Side-chain substitutions in an antibody Fv directed at a DUF4911 protein

The target is a DUF4911 domain-containing protein from Pseudoalteromonas, or possibly one domain of it.

Target sequence: MGSPREYTEHMYEVYFEVGEHENMALRTFEEYLGPDRLGFITPMDHGYLLKVPLQAVPDLVISLSEKNIAVYQVVRFARSKEVWR

Starting Fv: VH: EVQLLESGGGLVQPGGSLRLSCAASGFTLRDSYMSWVRQAPGKGLEWVSSILIRGDRTYYADSVKGRFTISRDNSKNTLYLQMNSLRAEDTAVYYCARTKYNDDDDDDDSAVWGQGTTVTVSS VL: QAVLTQPASLSASPGASASLTCTLRSGFNLFLYIIYWYQQKPGSPPQYLLRYDNESYKQQGSGVPSRFSGSKDASANAGILLISGLQSEDEADYYCMIYYKMKQVFGGGTKLTVL

A model of the two together, with the target as the first chain:
Amino acid sequence: MGSPREYTEHMYEVYFEVGEHENMALRTFEEYLGPDRLGFITPMDHGYLLKVPLQAVPDLVISLSEKNIAVYQVVRFARSKEVWR
Amino acid sequence: EVQLLESGGGLVQPGGSLRLSCAASGFTLRDSYMSWVRQAPGKGLEWVSSILIRGDRTYYADSVKGRFTISRDNSKNTLYLQMNSLRAEDTAVYYCARTKYNDDDDDDDSAVWGQGTTVTVSS
Amino acid sequence: QAVLTQPASLSASPGASASLTCTLRSGFNLFLYIIYWYQQKPGSPPQYLLRYDNESYKQQGSGVPSRFSGSKDASANAGILLISGLQSEDEADYYCMIYYKMKQVFGGGTKLTVL
Repeated sequence: MGSPREYTEHMYEVYFEVGEHENMALRTFEEYLGPDRLGFITPMDHGYLLKVPLQAVPDLVISLSEKNIAVYQVVRFARSKEVWR
Repeated sequence: EVQLLESGGGLVQPGGSLRLSCAASGFTLRDSYMSWVRQAPGKGLEWVSSILIRGDRTYYADSVKGRFTISRDNSKNTLYLQMNSLRAEDTAVYYCARTKYNDDDDDDDSAVWGQGTTVTVSS
Repeated sequence: QAVLTQPASLSASPGASASLTCTLRSGFNLFLYIIYWYQQKPGSPPQYLLRYDNESYKQQGSGVPSRFSGSKDASANAGILLISGLQSEDEADYYCMIYYKMKQVFGGGTKLTVL
């Protein structure tokens, strides 16, 4: 069973449906990904689609919660054909 | 073809001010993460400040917060670093650097460094 | 606070290989970060060498010889710059860097001497 959060190279498309004020969720995603991965964030009508490795999902849920950003859905799709960048 | 040229360095007394400039050519600032990185004599590289040009979001090292201000003038394609309340430990060569953040089609997708400008803070 | 640690110096013979390590402080997982490498020769600005995230996502800087390569060592939480077939012109300071919370974090640098 090793580490409970073994990190993988594979990326997933993950939709975060959020209730944000003044782009606070977007800034949280940008801070997590860094300036070299901003292209992995696609704004949607009610949230954001991210290309991220599996470990990013729990990290981002924690970060959004710590900033009191409402999270209405987190939907993980099949693995992206792009490897994590 | 992409070039960064720093200027504005010089000798200044502690407590003084200096404004550094970084003229960019071969790209527009609009889609860039621009940084100032300094190197004290005989020492390693130390990040000072960055600006994400779209959205004008700025970031500072703890050692310079409240004293330094990064800014830009898109009409002159130039990045600035206003340095106030200078201290001896700010003595360094100051480099301007760029990382592009949103362009998959650009041949220049790595950090580009200028030649540096020297700041000396001495009594 | 993310911290990158590099050995201060490393020596190797011409024609041999040098393996330069860049270790991220425990509590942070280097596999989440793209690691950047720079070379600096005396009197010159740093020059970009390469970046490495994984084998499917890596980039060699323009004009950088293929004998320079990057990798990651999960067990050591470290990035690795491998320089094979060492030449005298490879004698330089080498820095690693990651982006952390929109900020840049540099290692302290390694002085490579080619004997």

The site centres on the target loop G34, P35, D36 and R37, flanked by helical residues including R27, E30, E31 and L38. Binder residues carry the prefix VH or VL, target residues carry none, and numbering is sequential along each chain. Initially, VH Y33 and VL Y99 rest against P35, while VL D53 forms a salt bridge with R37. All structures and binding outcomes here are computational estimates, and none has been measured. Each round modifies the parent, the best design so far.

1. The first round changes Y to F at VL positions 36 and 57. Owing to these substitutions, the complex is predicted to weaken. In the parent, VL Y36 hydrogen-bonds to D36 and VL Y57 lies against R85. Phenylalanine lacks the hydroxyl for that bond, a plausible cause, but the substitutions are not separated and the variant cannot be placed reliably.

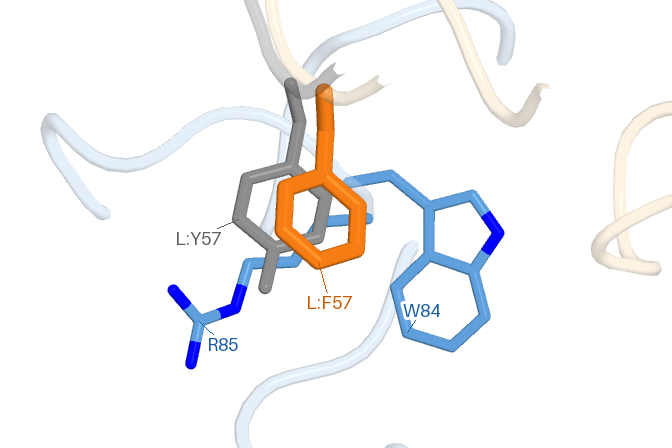
VL Y to F at position 57 near W84 and R85, with the old side chain gray, the new one orange and target residues blue. Dashes in these pictures mark polar contacts in a single prediction; only those that persist from model to model count as bonds in the text.

2. With K to H at VL position 101, the predicted interface is far worse than the parent's. The lysine only grazes E31, and the variant's binding geometry is uncertain. Losing a positive charge near glutamate may matter, although so slight a contact explains little.

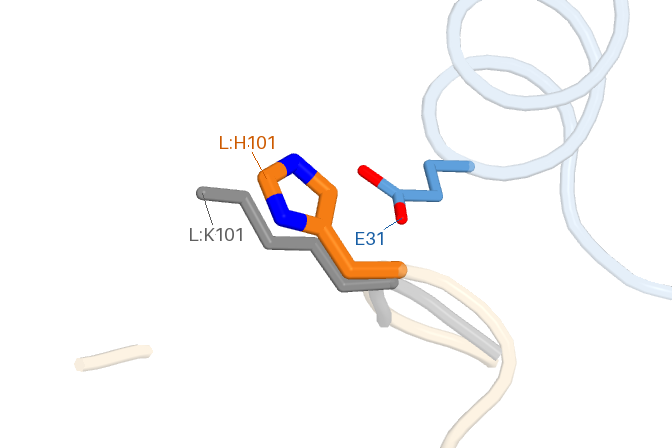
VL K to H at position 101 near E31, with the variant overlaid on the parent's pose.

3. The binder bearing N to D at VL position 29 and F to I at VL position 31 is expected to engage the target far less tightly than the parent. VL F31 originally packs against Y7, which VL N29 merely brushes. No dependable arrangement emerges afterwards, and either the lost ring or the added charge could be responsible.

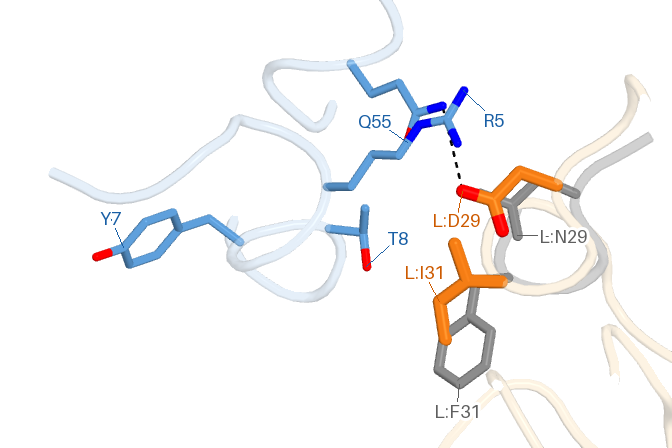
VL N to D at position 29 and F to I at position 31, with R5, Y7, T8 and Q55.

4. This round introduces Y to F at VL position 33, and predicted affinity worsens. The tyrosine has only marginal contact with R37, and the variant's placement is unresolved, so the contacts leave the loss unexplained.

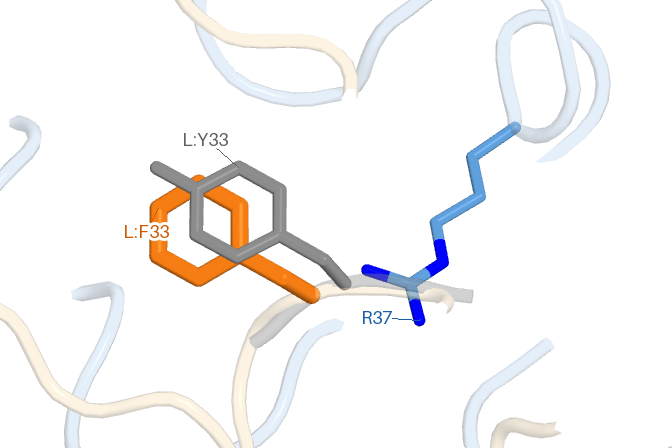
VL Y to F at position 33 beside R37.

5. Owing to D to E at VH position 104, the modelled complex weakens. The aspartate just reaches R85. Glutamate keeps the charge and adds a methylene, suggesting that length matters, though no reliable structure supports this.

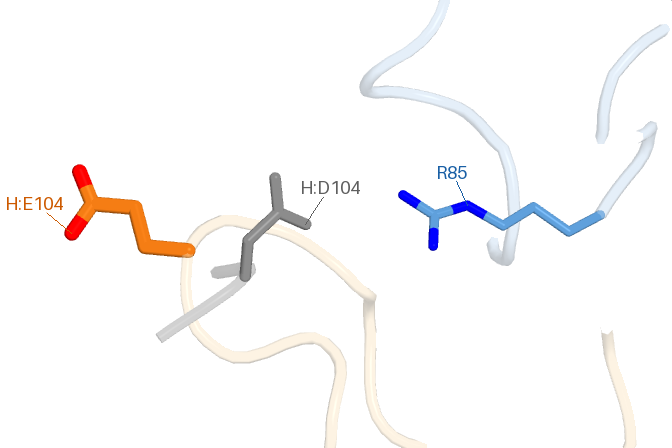
VH D to E at position 104 beside R85.

6. With R to Y at VH position 57 and M to L at VL position 102, the predicted interface is far better, and this variant replaces the starting design as parent. The arginine pairs with E30 but sits near the similarly charged R27. Tyrosine instead packs against R27, plausibly relieving repulsion, while leucine retains methionine's contacts with E30, E31, G34 and P35. Nearby, VH Y59 gains hydrogen bonds to R27 and E31 and packs against the latter, whereas VH L52 loses its packing with L38. Neither substitution can be credited alone.

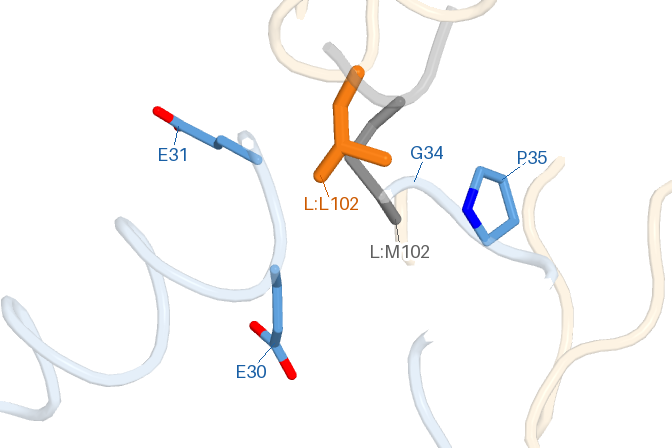
VL M to L at position 102 among E30, E31, G34 and P35.

7. The binder bearing Y to V at VH position 101 is predicted to engage the target more tightly, and becomes the parent. Tyrosine presses against P35 and L38, which valine only skims. Since contact diminishes, the benefit may come from reduced crowding beside the target loop.

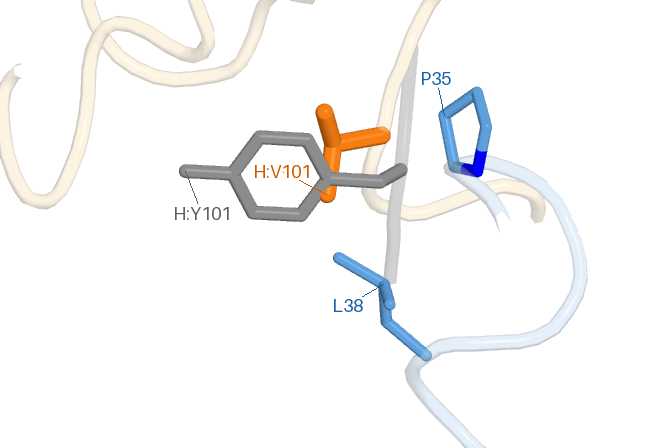
VH Y to V at position 101 beside P35 and L38.

8. This round introduces N to D at VH position 102, and computed affinity is roughly maintained. Asparagine has no persistent target contact, whereas aspartate lightly touches P35, L38 and G39, and VH L52 regains L38. These additions apparently contribute little, and the parent stands.

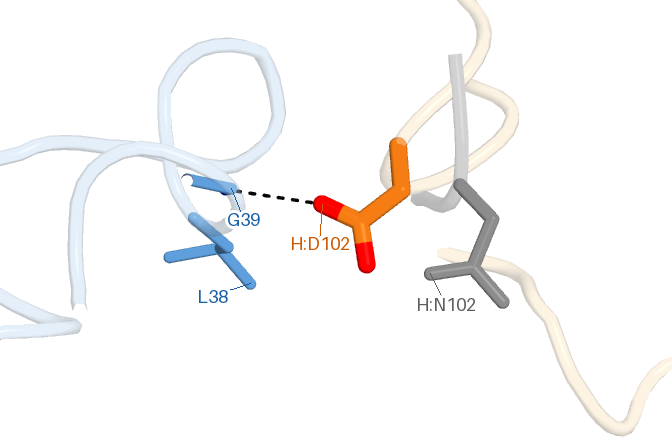
VH N to D at position 102 near L38 and G39.

9. Owing to Y to M at VL position 99, the complex is predicted to weaken greatly. Both side chains pack against P35, and the variant even gains VH L52 packing with L38 and a backbone hydrogen bond between VH N102 and P35. These contacts do not explain the loss, but a flat aromatic ring may suit proline better than a flexible chain does.

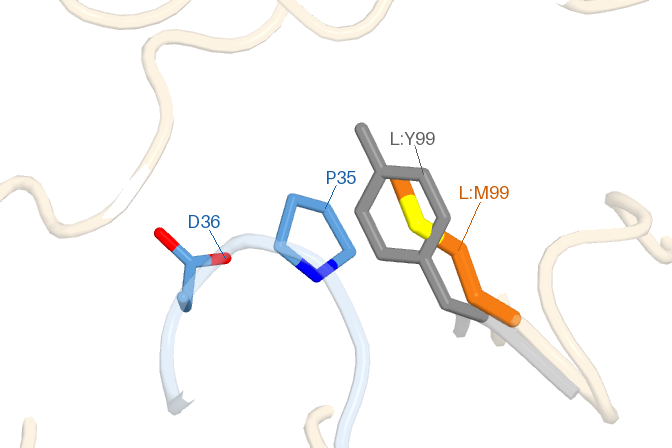
VL Y to M at position 99 beside P35 and D36.

10. With D to E at VH position 108 and Y to F at VL position 99, the predicted interface is far worse than the parent's. Neither acid contacts the target consistently, and phenylalanine still meets P35. VH Y57 gains packing with E30, VH Y59 with R27, and VH N102 a backbone bond to P35. Methionine and phenylalanine both lack tyrosine's hydroxyl, which may matter more than the ring alone, although the VH substitution could also contribute.

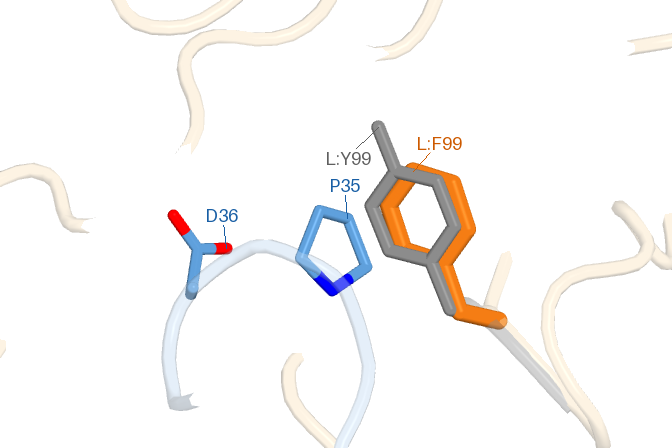
VL Y to F at position 99 beside P35 and D36.

11. The binder bearing K to H at VL position 101, now made from the current parent, is expected to engage the target far less tightly. The lysine here shares a backbone hydrogen bond with E31, while the variant has no trustworthy placement. Histidine could form the same bond, so the cause is unclear.

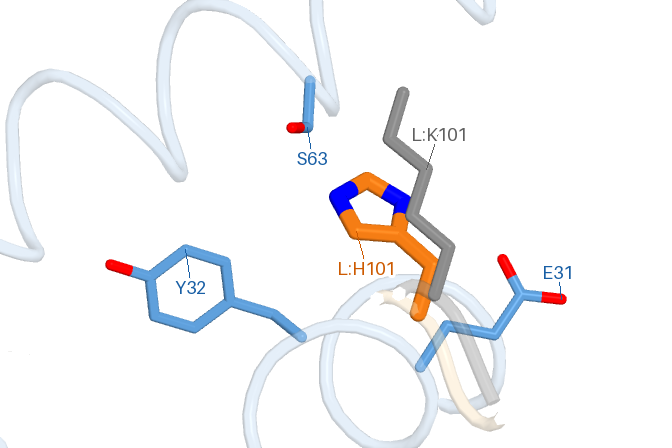
VL K to H at position 101 with E31, Y32 and S63.

12. This round introduces G to R at VH position 55. Predicted affinity improves, and the substitution is carried forward. Glycine makes no lasting contact, whereas arginine lies along E30 and forms a salt bridge with it, and VH L52 returns to L38. The gain probably reflects restoring the positive partner that E30 lost in round 6, now from another position.

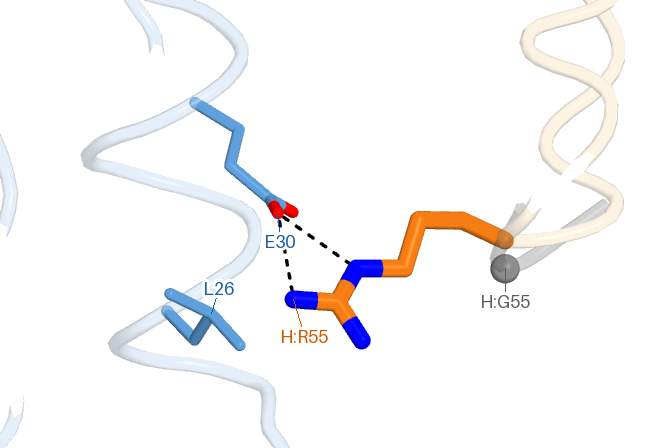
VH G to R at position 55 near L26 and E30.

13. After N to D at VH position 102 in this new parent, the modelled complex stays about as strong. Asparagine now brushes P35, L38 and G39, and aspartate gives up these apparently dispensable contacts. The parent is retained.

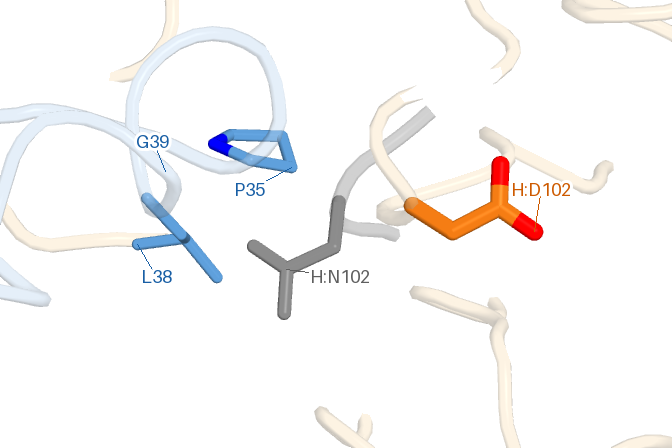
VH N to D at position 102 near P35, L38 and G39.

14. With K to H at VL position 101, the predicted interface is about equal to that of the parent, which stands. Both residues make the backbone hydrogen bond with E31. The only sequence difference from round 11 is VH R55, whose salt bridge may secure the complex enough to tolerate histidine.

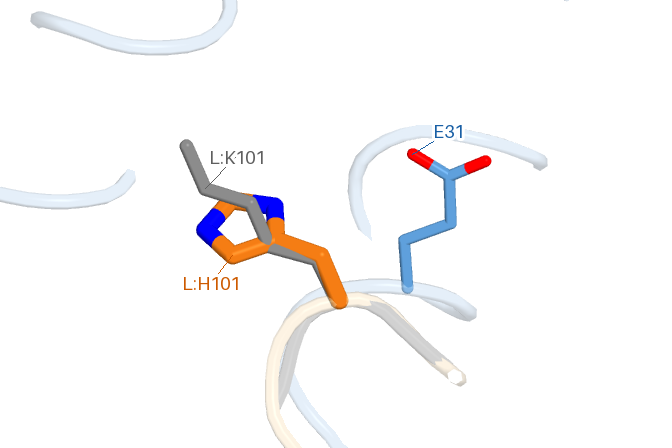
VL K to H at position 101 beside E31.

15. The binder bearing D to A at VH position 103 is predicted to engage the target about as tightly as the parent, and is not adopted. Either residue scarcely reaches D36, perhaps explaining why removing a like charge brings no benefit.

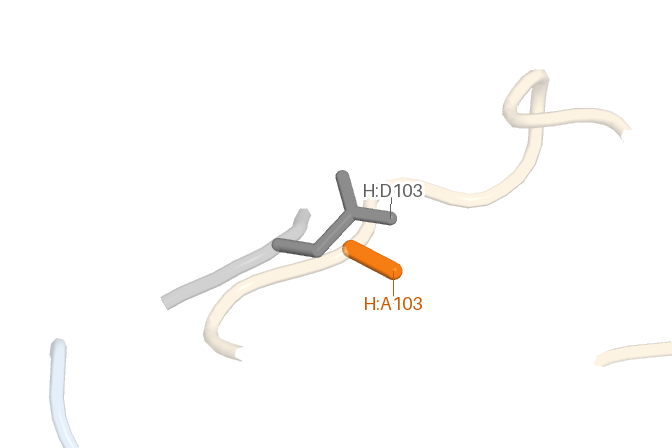
VH D to A at position 103, with no target residue near enough to draw.

16. This round combines N to D at VH position 102 with K to H at VL position 101, and computed affinity is essentially maintained. Where asparagine makes glancing contacts, aspartate packs against L38 and hydrogen-bonds to the G39 backbone. Histidine preserves the bond to E31. The cost of desolvating a carboxylate may offset the new contacts, and the parent is unchanged.

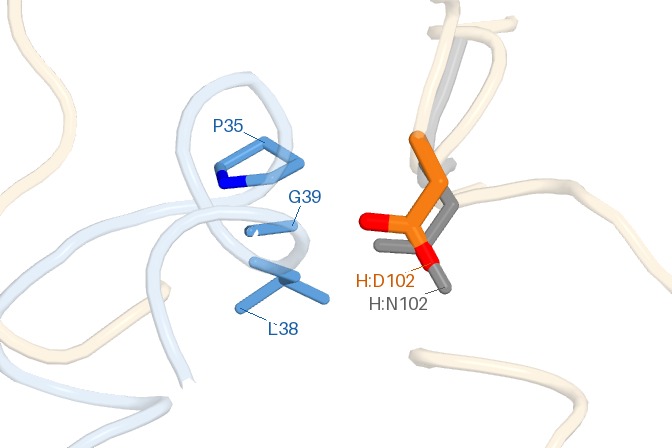
VH N to D at position 102 with P35, L38 and G39.

17. After D to A at VH position 103 and K to H at VL position 101, the complex is expected to hold much as before. The faint contact with D36 and the backbone bond to E31 both persist, consistent with each substitution's neutrality in this parent. Neither is kept.

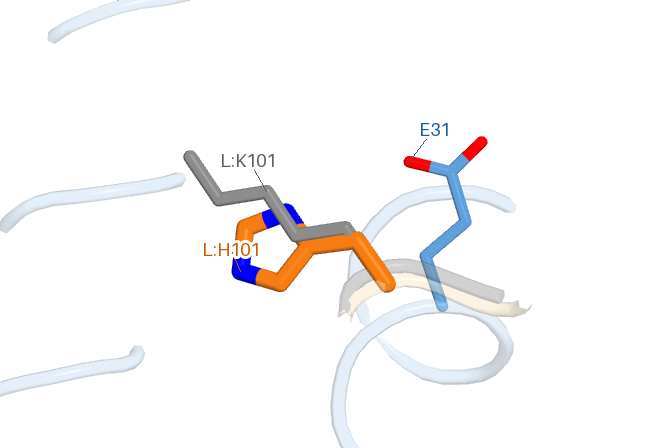
VL K to H at position 101 next to E31.

18. With Y to F at VH position 57, the predicted interface is worse than the parent's. In this parent, tyrosine packs against R27 and E30 and hydrogen-bonds to E30, whereas phenylalanine keeps only R27. New packing of VH R55 with L26 and VL F31 with Y7 apparently fails to compensate for the missing hydroxyl.

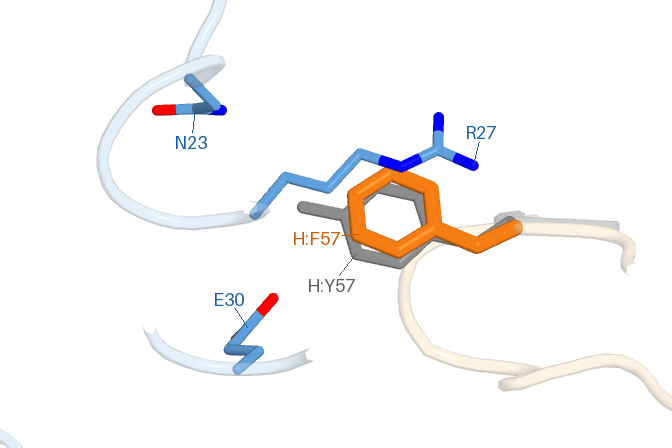
VH Y to F at position 57 near N23, R27 and E30.

The best design overall comes from round 12 and carries VH R55, VH Y57, VH V101 and VL L102. It is predicted to bind far better than the starting Fv, with a confidently modelled interface.

Final Fv: VH: EVQLLESGGGLVQPGGSLRLSCAASGFTLRDSYMSWVRQAPGKGLEWVSSILIRRDYTYYADSVKGRFTISRDNSKNTLYLQMNSLRAEDTAVYYCARTKVNDDDDDDDSAVWGQGTTVTVSS VL: QAVLTQPASLSASPGASASLTCTLRSGFNLFLYIIYWYQQKPGSPPQYLLRYDNESYKQQGSGVPSRFSGSKDASANAGILLISGLQSEDEADYYCMIYYKLKQVFGGGTKLTVL

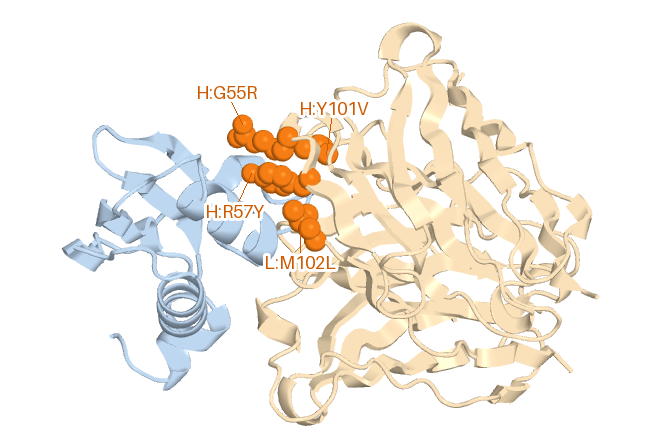
The final complex, with the target pale blue, the binder pale orange and side chains that differ from the start as orange spheres.

Along the helix bearing R27, E30 and E31, the predictions favor arginine at VH 55 to pair with E30, and tyrosines at VH 57 and VH 59 to combine packing with hydrogen bonds. Leucine at VL 102 covers E30, E31 and G34, although its own benefit is untested. Around P35 and L38, they favor tyrosine at VL 99 and compact valine at VH 101, alongside VH Y33 and VH L52. D36 and R37 meet complementary charges in VL R51 and VL D53 respectively, and D36 also hydrogen-bonds with VL Y36 and VL Y57.

The predictions argue against removing hydroxyls from interface tyrosines, lengthening VH D104, altering VL N29 and VL F31 together as tried here and, more tentatively, placing positive charge beside R27. The substitutions tried at VH 102 and VH 103 offer no computed gain, and lysine remains the safer choice at VL 101, where histidine is tolerated only with VH R55 present.